# Nanobody design against a plasmid maintenance system killer protein

The target is a bacterial plasmid maintenance system killer protein: MATESDEASPQGPDQERAPPLYRDKRTARFANGERVREFQAFEEQAKKRLLILSAAVSRQGLMLLPSNRFEALGGDRKGQFSIRINQQWRICFEWPERSPRPFNIEIVDYH

Our starting nanobody, numbered sequentially rather than by an antibody scheme, is: QVQLQESGGGLVQPGGSLRLSCAASGTTVKHSNMGWYRQAPGKERELVASIFINGDYLYAESVEGRFTISRDNVKNTLYLQMNSLKPEDTAMYYCRDAERPSWGQGTQVTVSS

Modelled complex:
Amino acid sequence: MATESDEASPQGPDQERAPPLYRDKRTARFANGERVREFQAFEEQAKKRLLILSAAVSRQGLMLLPSNRFEALGGDRKGQFSIRINQQWRICFEWPERSPRPFNIEIVDYH
Amino acid sequence: QVQLQESGGGLVQPGGSLRLSCAASGTTVKHSNMGWYRQAPGKERELVASIFINGDYLYAESVEGRFTISRDNVKNTLYLQMNSLKPEDTAMYYCRDAERPSWGQGTQVTVSS
Repeated sequence: MATESDEASPQGPDQERAPPLYRDKRTARFANGERVREFQAFEEQAKKRLLILSAAVSRQGLMLLPSNRFEALGGDRKGQFSIRINQQWRICFEWPERSPRPFNIEIVDYH
Repeated sequence: QVQLQESGGGLVQPGGSLRLSCAASGTTVKHSNMGWYRQAPGKERELVASIFINGDYLYAESVEGRFTISRDNVKNTLYLQMNSLKPEDTAMYYCRDAERPSWGQGTQVTVSS
């Protein structure tokens, strides 16, 4: 007697939620052109770096630009990457190999 | 779905000019980070010019001062004005919506030496 049980529901992966483009509201507001008080002192540097990230087609492209100072992060941010706005502030993001773009983008005080 | 259609490429002599167009549907060029990219044979696609939602621009060093990115929000179209063309500008040119990434078919630009 052969018994087969198929209890796994074939949930389609097309119901997967896409991760948000921006991790937090202040980064999203800034990216949409709003002034963010915490970013005022380096606003133009942050805009330029965010545009560089937005325009990138691969992590390798980010790595090849020395001013990005691209890093793969560890610890509590393992799985994330960063590029620098200045010595203190960075843009952190996730970008797995199969993703066509970065996601969970966040401007971070990384002192 | 985002649909992007590039046009305006062609054969041009060094020093010449071309204007590329990217007709968009399924997205609004005014409210998206948009860019032009190019790919020469055997090379990866590279950024040429980008326009951010707030109107900021980014140009590749090799094209700065010669190329101008712009958009027409009524026609929902992105443009790349290319002046002072050089043989090294020869490539297939693509437009891209960075937030809903997709590639169009591209338009060939050939600058004869």

Every structure and binding effect we discuss is computed, not measured.

## 1. L58F

We begin in the binder's CDR2, where L58 rests against the target's L51 and I52, and swap it for phenylalanine. The result is a predicted loss against the starting design, our baseline. The binder no longer docks convincingly, perhaps because the ring is too bulky here.

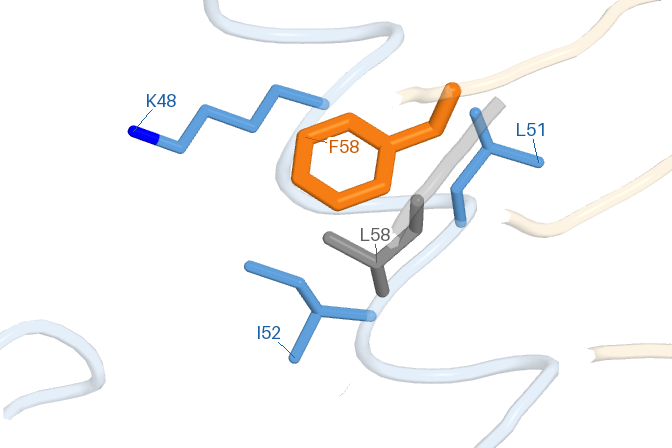
L58F near target K48, L51 and I52, with the old side chain gray, the new one orange and target residues blue. Here and below, any dashes link polar atoms that lie close in one sampled model; only those that persist from model to model count as bonds in the text.

## 2. F52I and L58G

Now we change two CDR2 residues: F52, which contacts target A31, L50 and L51, and L58 again. Together they bring a predicted loss, with no reliable placement. Both remove hydrophobic surface, but we cannot blame either alone.

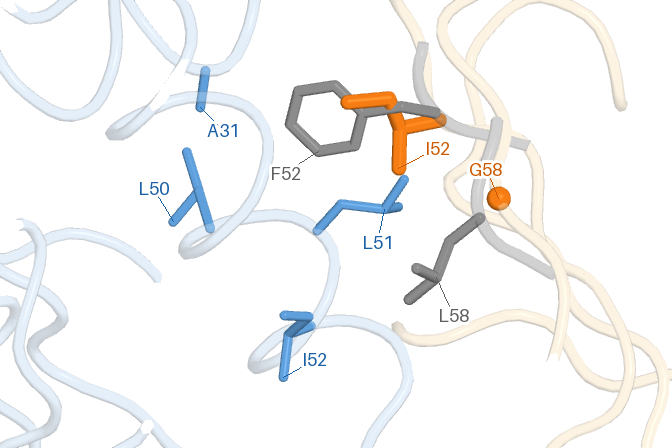
F52I and L58G overlaid on the earlier pose, with target A31, L50, L51 and I52.

## 3. N33R

In CDR1, N33 hydrogen-bonds to the target's S54. Arginine here gives a predicted loss and leaves the binding mode uncertain. A long, charged side chain may not suit a spot held by a short, neutral one.

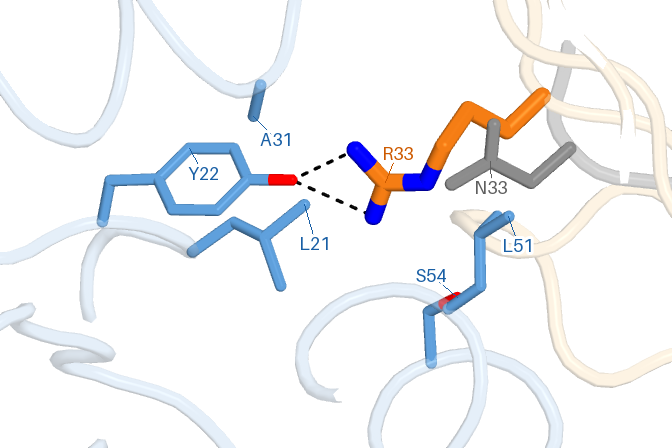
N33R with target L21, Y22, A31, L51 and S54.

## 4. A98V

A98, in CDR3, only grazes target S54 and R101. We try valine and get a predicted loss. No dependable pose emerges; possibly the branched side chain crowds the target.

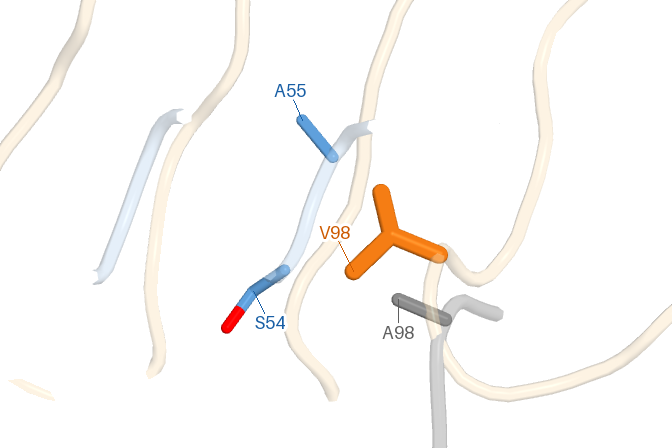
A98V beside target S54 and A55.

## 5. S50T

Threonine adds one methyl group to CDR2's S50, which lightly brushes target L51 and A55. This too is a predicted loss, and the docking becomes doubtful. Space here may be tight.

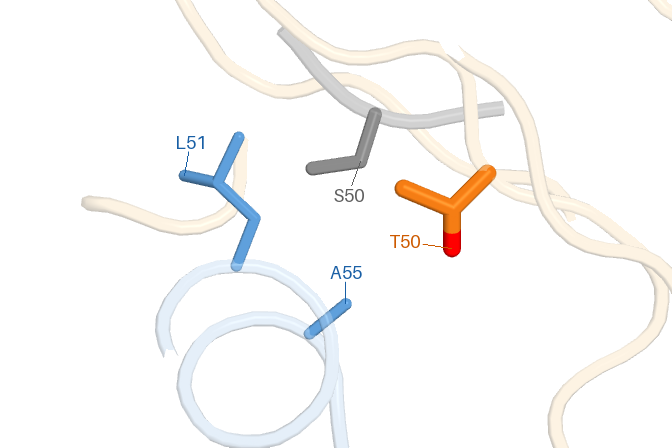
S50T beside target L51 and A55.

## 6. S50W and D56V

We pair tryptophan at S50 with valine at D56, a CDR2 residue close to the target's likewise negative E44. The pair comes out as a predicted loss, without a trustworthy pose. Crowding at 50 would fit the threonine result, though the swaps cannot be separated.

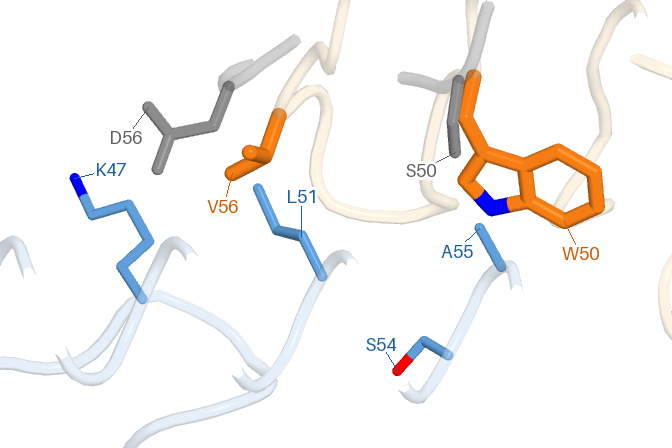
S50W and D56V with target K47, L51, S54 and A55.

## 7. N54E

The binder's N54, in CDR2, sits at the edge of contact with target G33 and K47. Might glutamate pair with that lysine? We see a predicted loss and no settled complex. The extra length or the charge may be unwelcome.

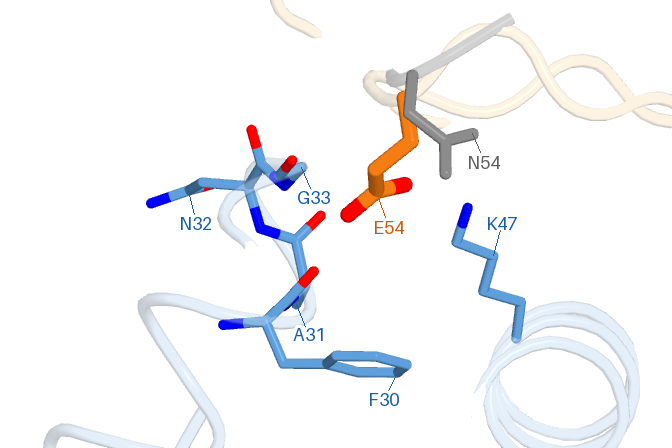
N54E overlaid on the earlier pose, with target F30, A31, N32, G33 and K47.

## 8. D56R

Here we reverse the charge of D56, the neighbor of target E44. A predicted loss follows, with the binder's position unresolved. The target's positive K47 is also nearby, so arginine may trade one repulsion for another.

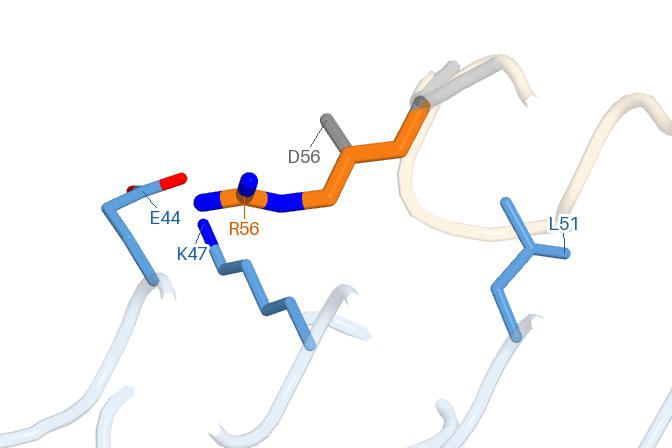
D56R overlaid on the earlier pose, with target E44, K47 and L51.

## 9. L58V

Back at L58, against target L51 and I52, we try the shorter valine. It yields a predicted loss and no credible docking. Larger and smaller residues have both fared worse, suggesting that leucine's shape matters. Our baseline is still the starting design.

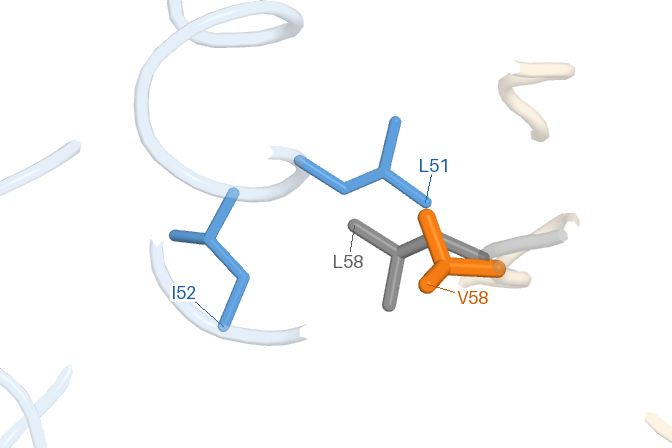
L58V overlaid on the earlier pose, with target L51 and I52.

## 10. F52M

Next, methionine replaces the F52 ring that lies against target A31, L50 and L51. This is a predicted gain, and we carry it into the baseline. M52 keeps both leucine contacts, though not the one with A31. Its flexible, unbranched chain may fit the helix surface more comfortably.

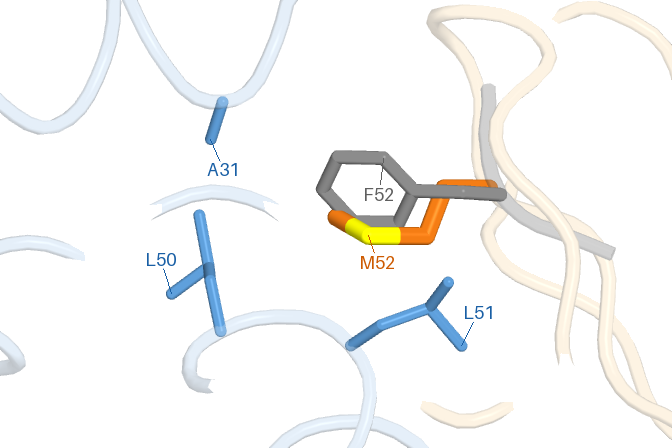
F52M with target A31, L50 and L51.

## 11. A98R

We put arginine at A98, which has only slight contact with target S54 and R101. The predicted loss is large, and no firm pose remains. Bulk is a plausible cause, as is positive charge near the target's arginine.

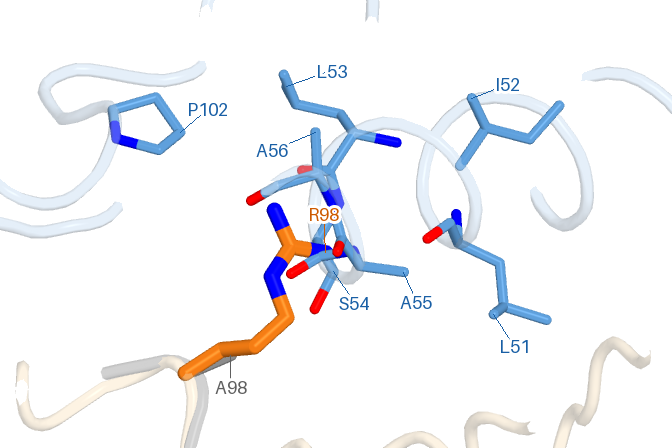
A98R overlaid on the earlier pose, with target residues L51 through A56 and P102.

## 12. R96L

CDR3's R96 leans on target V57 and hydrogen-bonds to the backbone of target P100. Swapping it for leucine produces a large predicted loss. The complex cannot be placed reliably. Leucine offers hydrophobic surface but no side-chain hydrogen bond, which probably matters here.

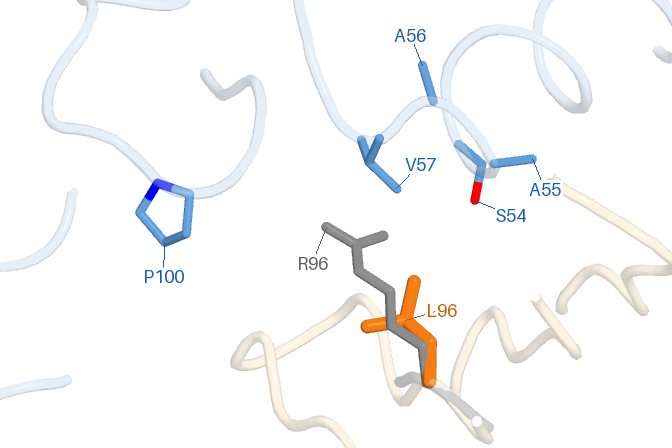
R96L overlaid on the earlier pose, with target S54, A55, A56, V57 and P100.

## 13. S50D

We return to S50, just within reach of target L51 and A55, with aspartate. Again the predicted loss is large and the docking uncertain. Every replacement tried here is bigger than serine, and this one may also bury a charge against nonpolar residues.

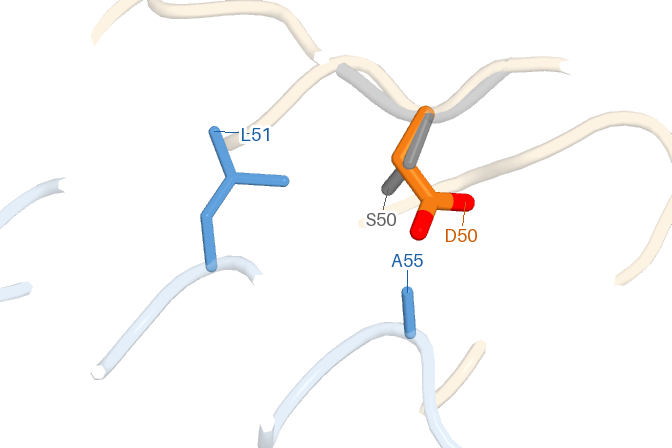
S50D overlaid on the earlier pose, with target L51 and A55.

## 14. A98S

Serine adds a hydroxyl to A98, at the fringe of target S54 and R101. Predicted binding is essentially unchanged, so the baseline keeps alanine. S98 does hydrogen-bond to the backbone of target S54, but the bond may only repay the cost of displacing water.

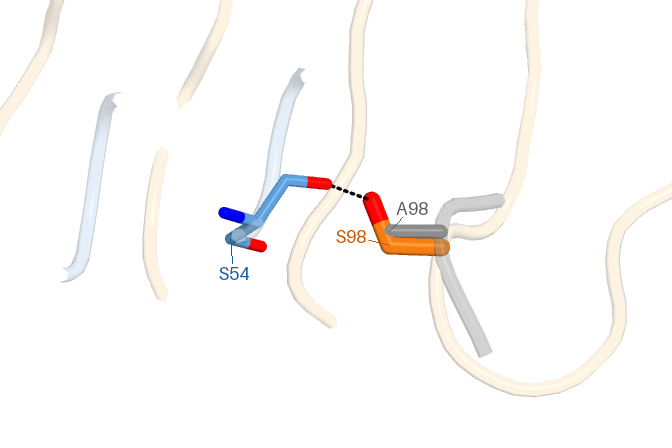
A98S beside target S54.

## 15. N54S

In the current baseline, the binder's N54 skims target F30, A31, N32 and G33. We shorten it to serine. The reward is a large predicted gain, and N54S joins F52M in the baseline. S54 only lightly meets target A31, N32 and G33, so contacts do not explain the improvement. Given the glutamate result, a small, neutral residue may simply fit better.

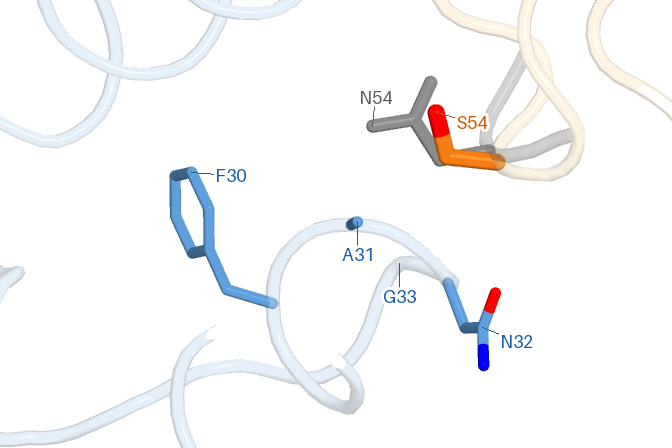
N54S with target F30, A31, N32 and G33.

## 16. N33D

Aspartate has nearly the shape of N33, the hydrogen-bond partner of target S54, but carries a negative charge. This swap causes a large predicted loss. D33 keeps the bond and also presses against that serine, yet the pose shifts. With arginine also losing, this position seems to dislike either charge.

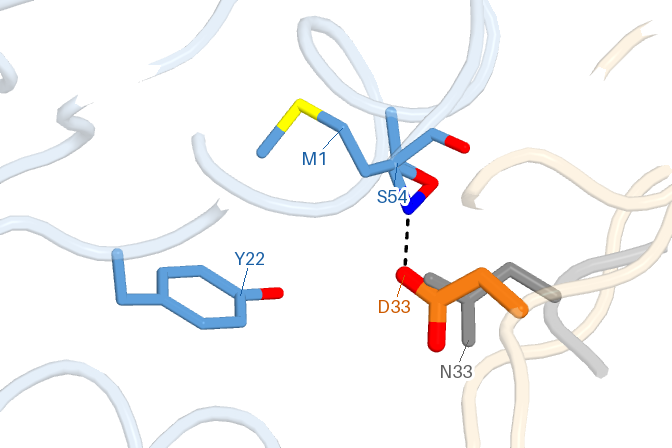
N33D with target M1, Y22 and S54.

## 17. A98N and E99N

We place asparagine at two CDR3 positions. A98 makes glancing contact with target S54 and R101, while E99 touches target L21 and hydrogen-bonds through its backbone to R101. The pair delivers a predicted gain, and both enter the baseline.

N98 hydrogen-bonds to the backbone of target S54. N99 keeps the R101 bond but drops the L21 contact, and the binder's N33 loses its bond to target S54. Serine at 98 also reached that backbone without a gain, so we cannot credit the new bond alone, or either swap individually.

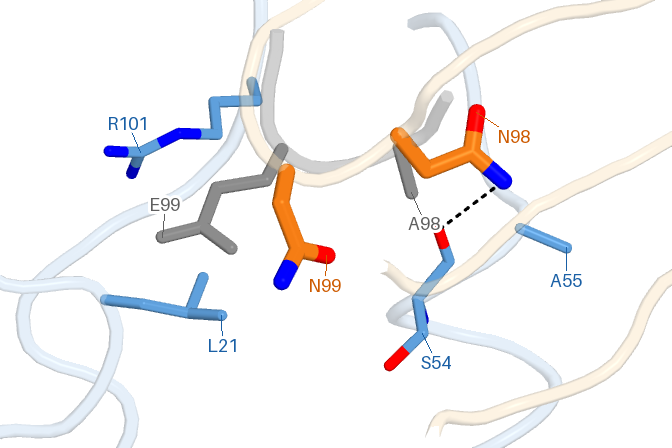
A98N and E99N with target L21, S54, A55 and R101.

## 18. Y57F

Phenylalanine removes the hydroxyl from CDR2's Y57, which has marginal contact with target L51. We find no real predicted change, and the baseline keeps tyrosine. F57 is just as peripheral, so the hydroxyl probably contributes little.

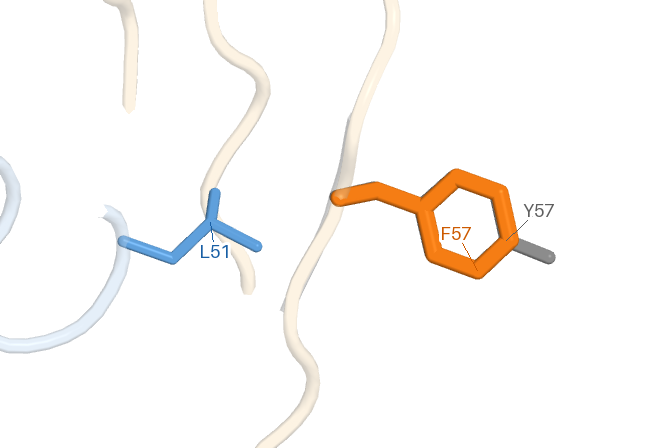
Y57F beside target L51.

## What this target wants

Our best design carries F52M, N54S, A98N and E99N, with a confidently modelled interface and a large predicted gain over the start: QVQLQESGGGLVQPGGSLRLSCAASGTTVKHSNMGWYRQAPGKERELVASIMISGDYLYAESVEGRFTISRDNVKNTLYLQMNSLKPEDTAMYYCRDNNRPSWGQGTQVTVSS

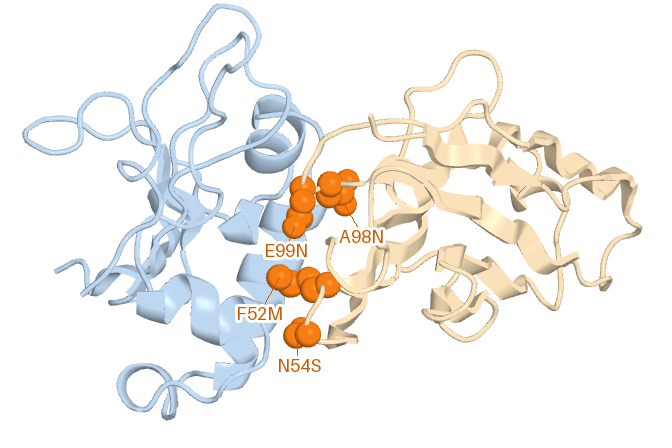
The final complex, with the target pale blue, the binder pale orange and the changed side chains as orange spheres.

The predictions favor well-fitted hydrophobic side chains against the target's helices. In the final model, binder M52 covers target A31, L50, L51 and S54, while binder L58 meets L51 and I52. Binder D56 also contacts L51, and the small serine at binder position 54 nestles against target N32.

The framework contributes too, although we never varied these positions. Binder L47 contacts target A55, binder Y37 hydrogen-bonds to that residue's backbone, and both Y37 and binder W103 lie against target V57.

In CDR3, the predictions favor keeping R96, with its V57 contact and its hydrogen bond to the target's P100 backbone. They favor the asparagines at 98 and 99 as a pair, bonding to target S54 and R101 respectively, while binder P101 rests on target P100 and R101.

As for what to avoid on the binder, the predictions argue against enlarging S50, resizing L58 or putting either charge at 33. They also disfavor glutamate at 54, arginine at 56, leucine at 96, and valine or arginine at 98. Fit appears to count for more here than added bulk or a hoped-for salt bridge.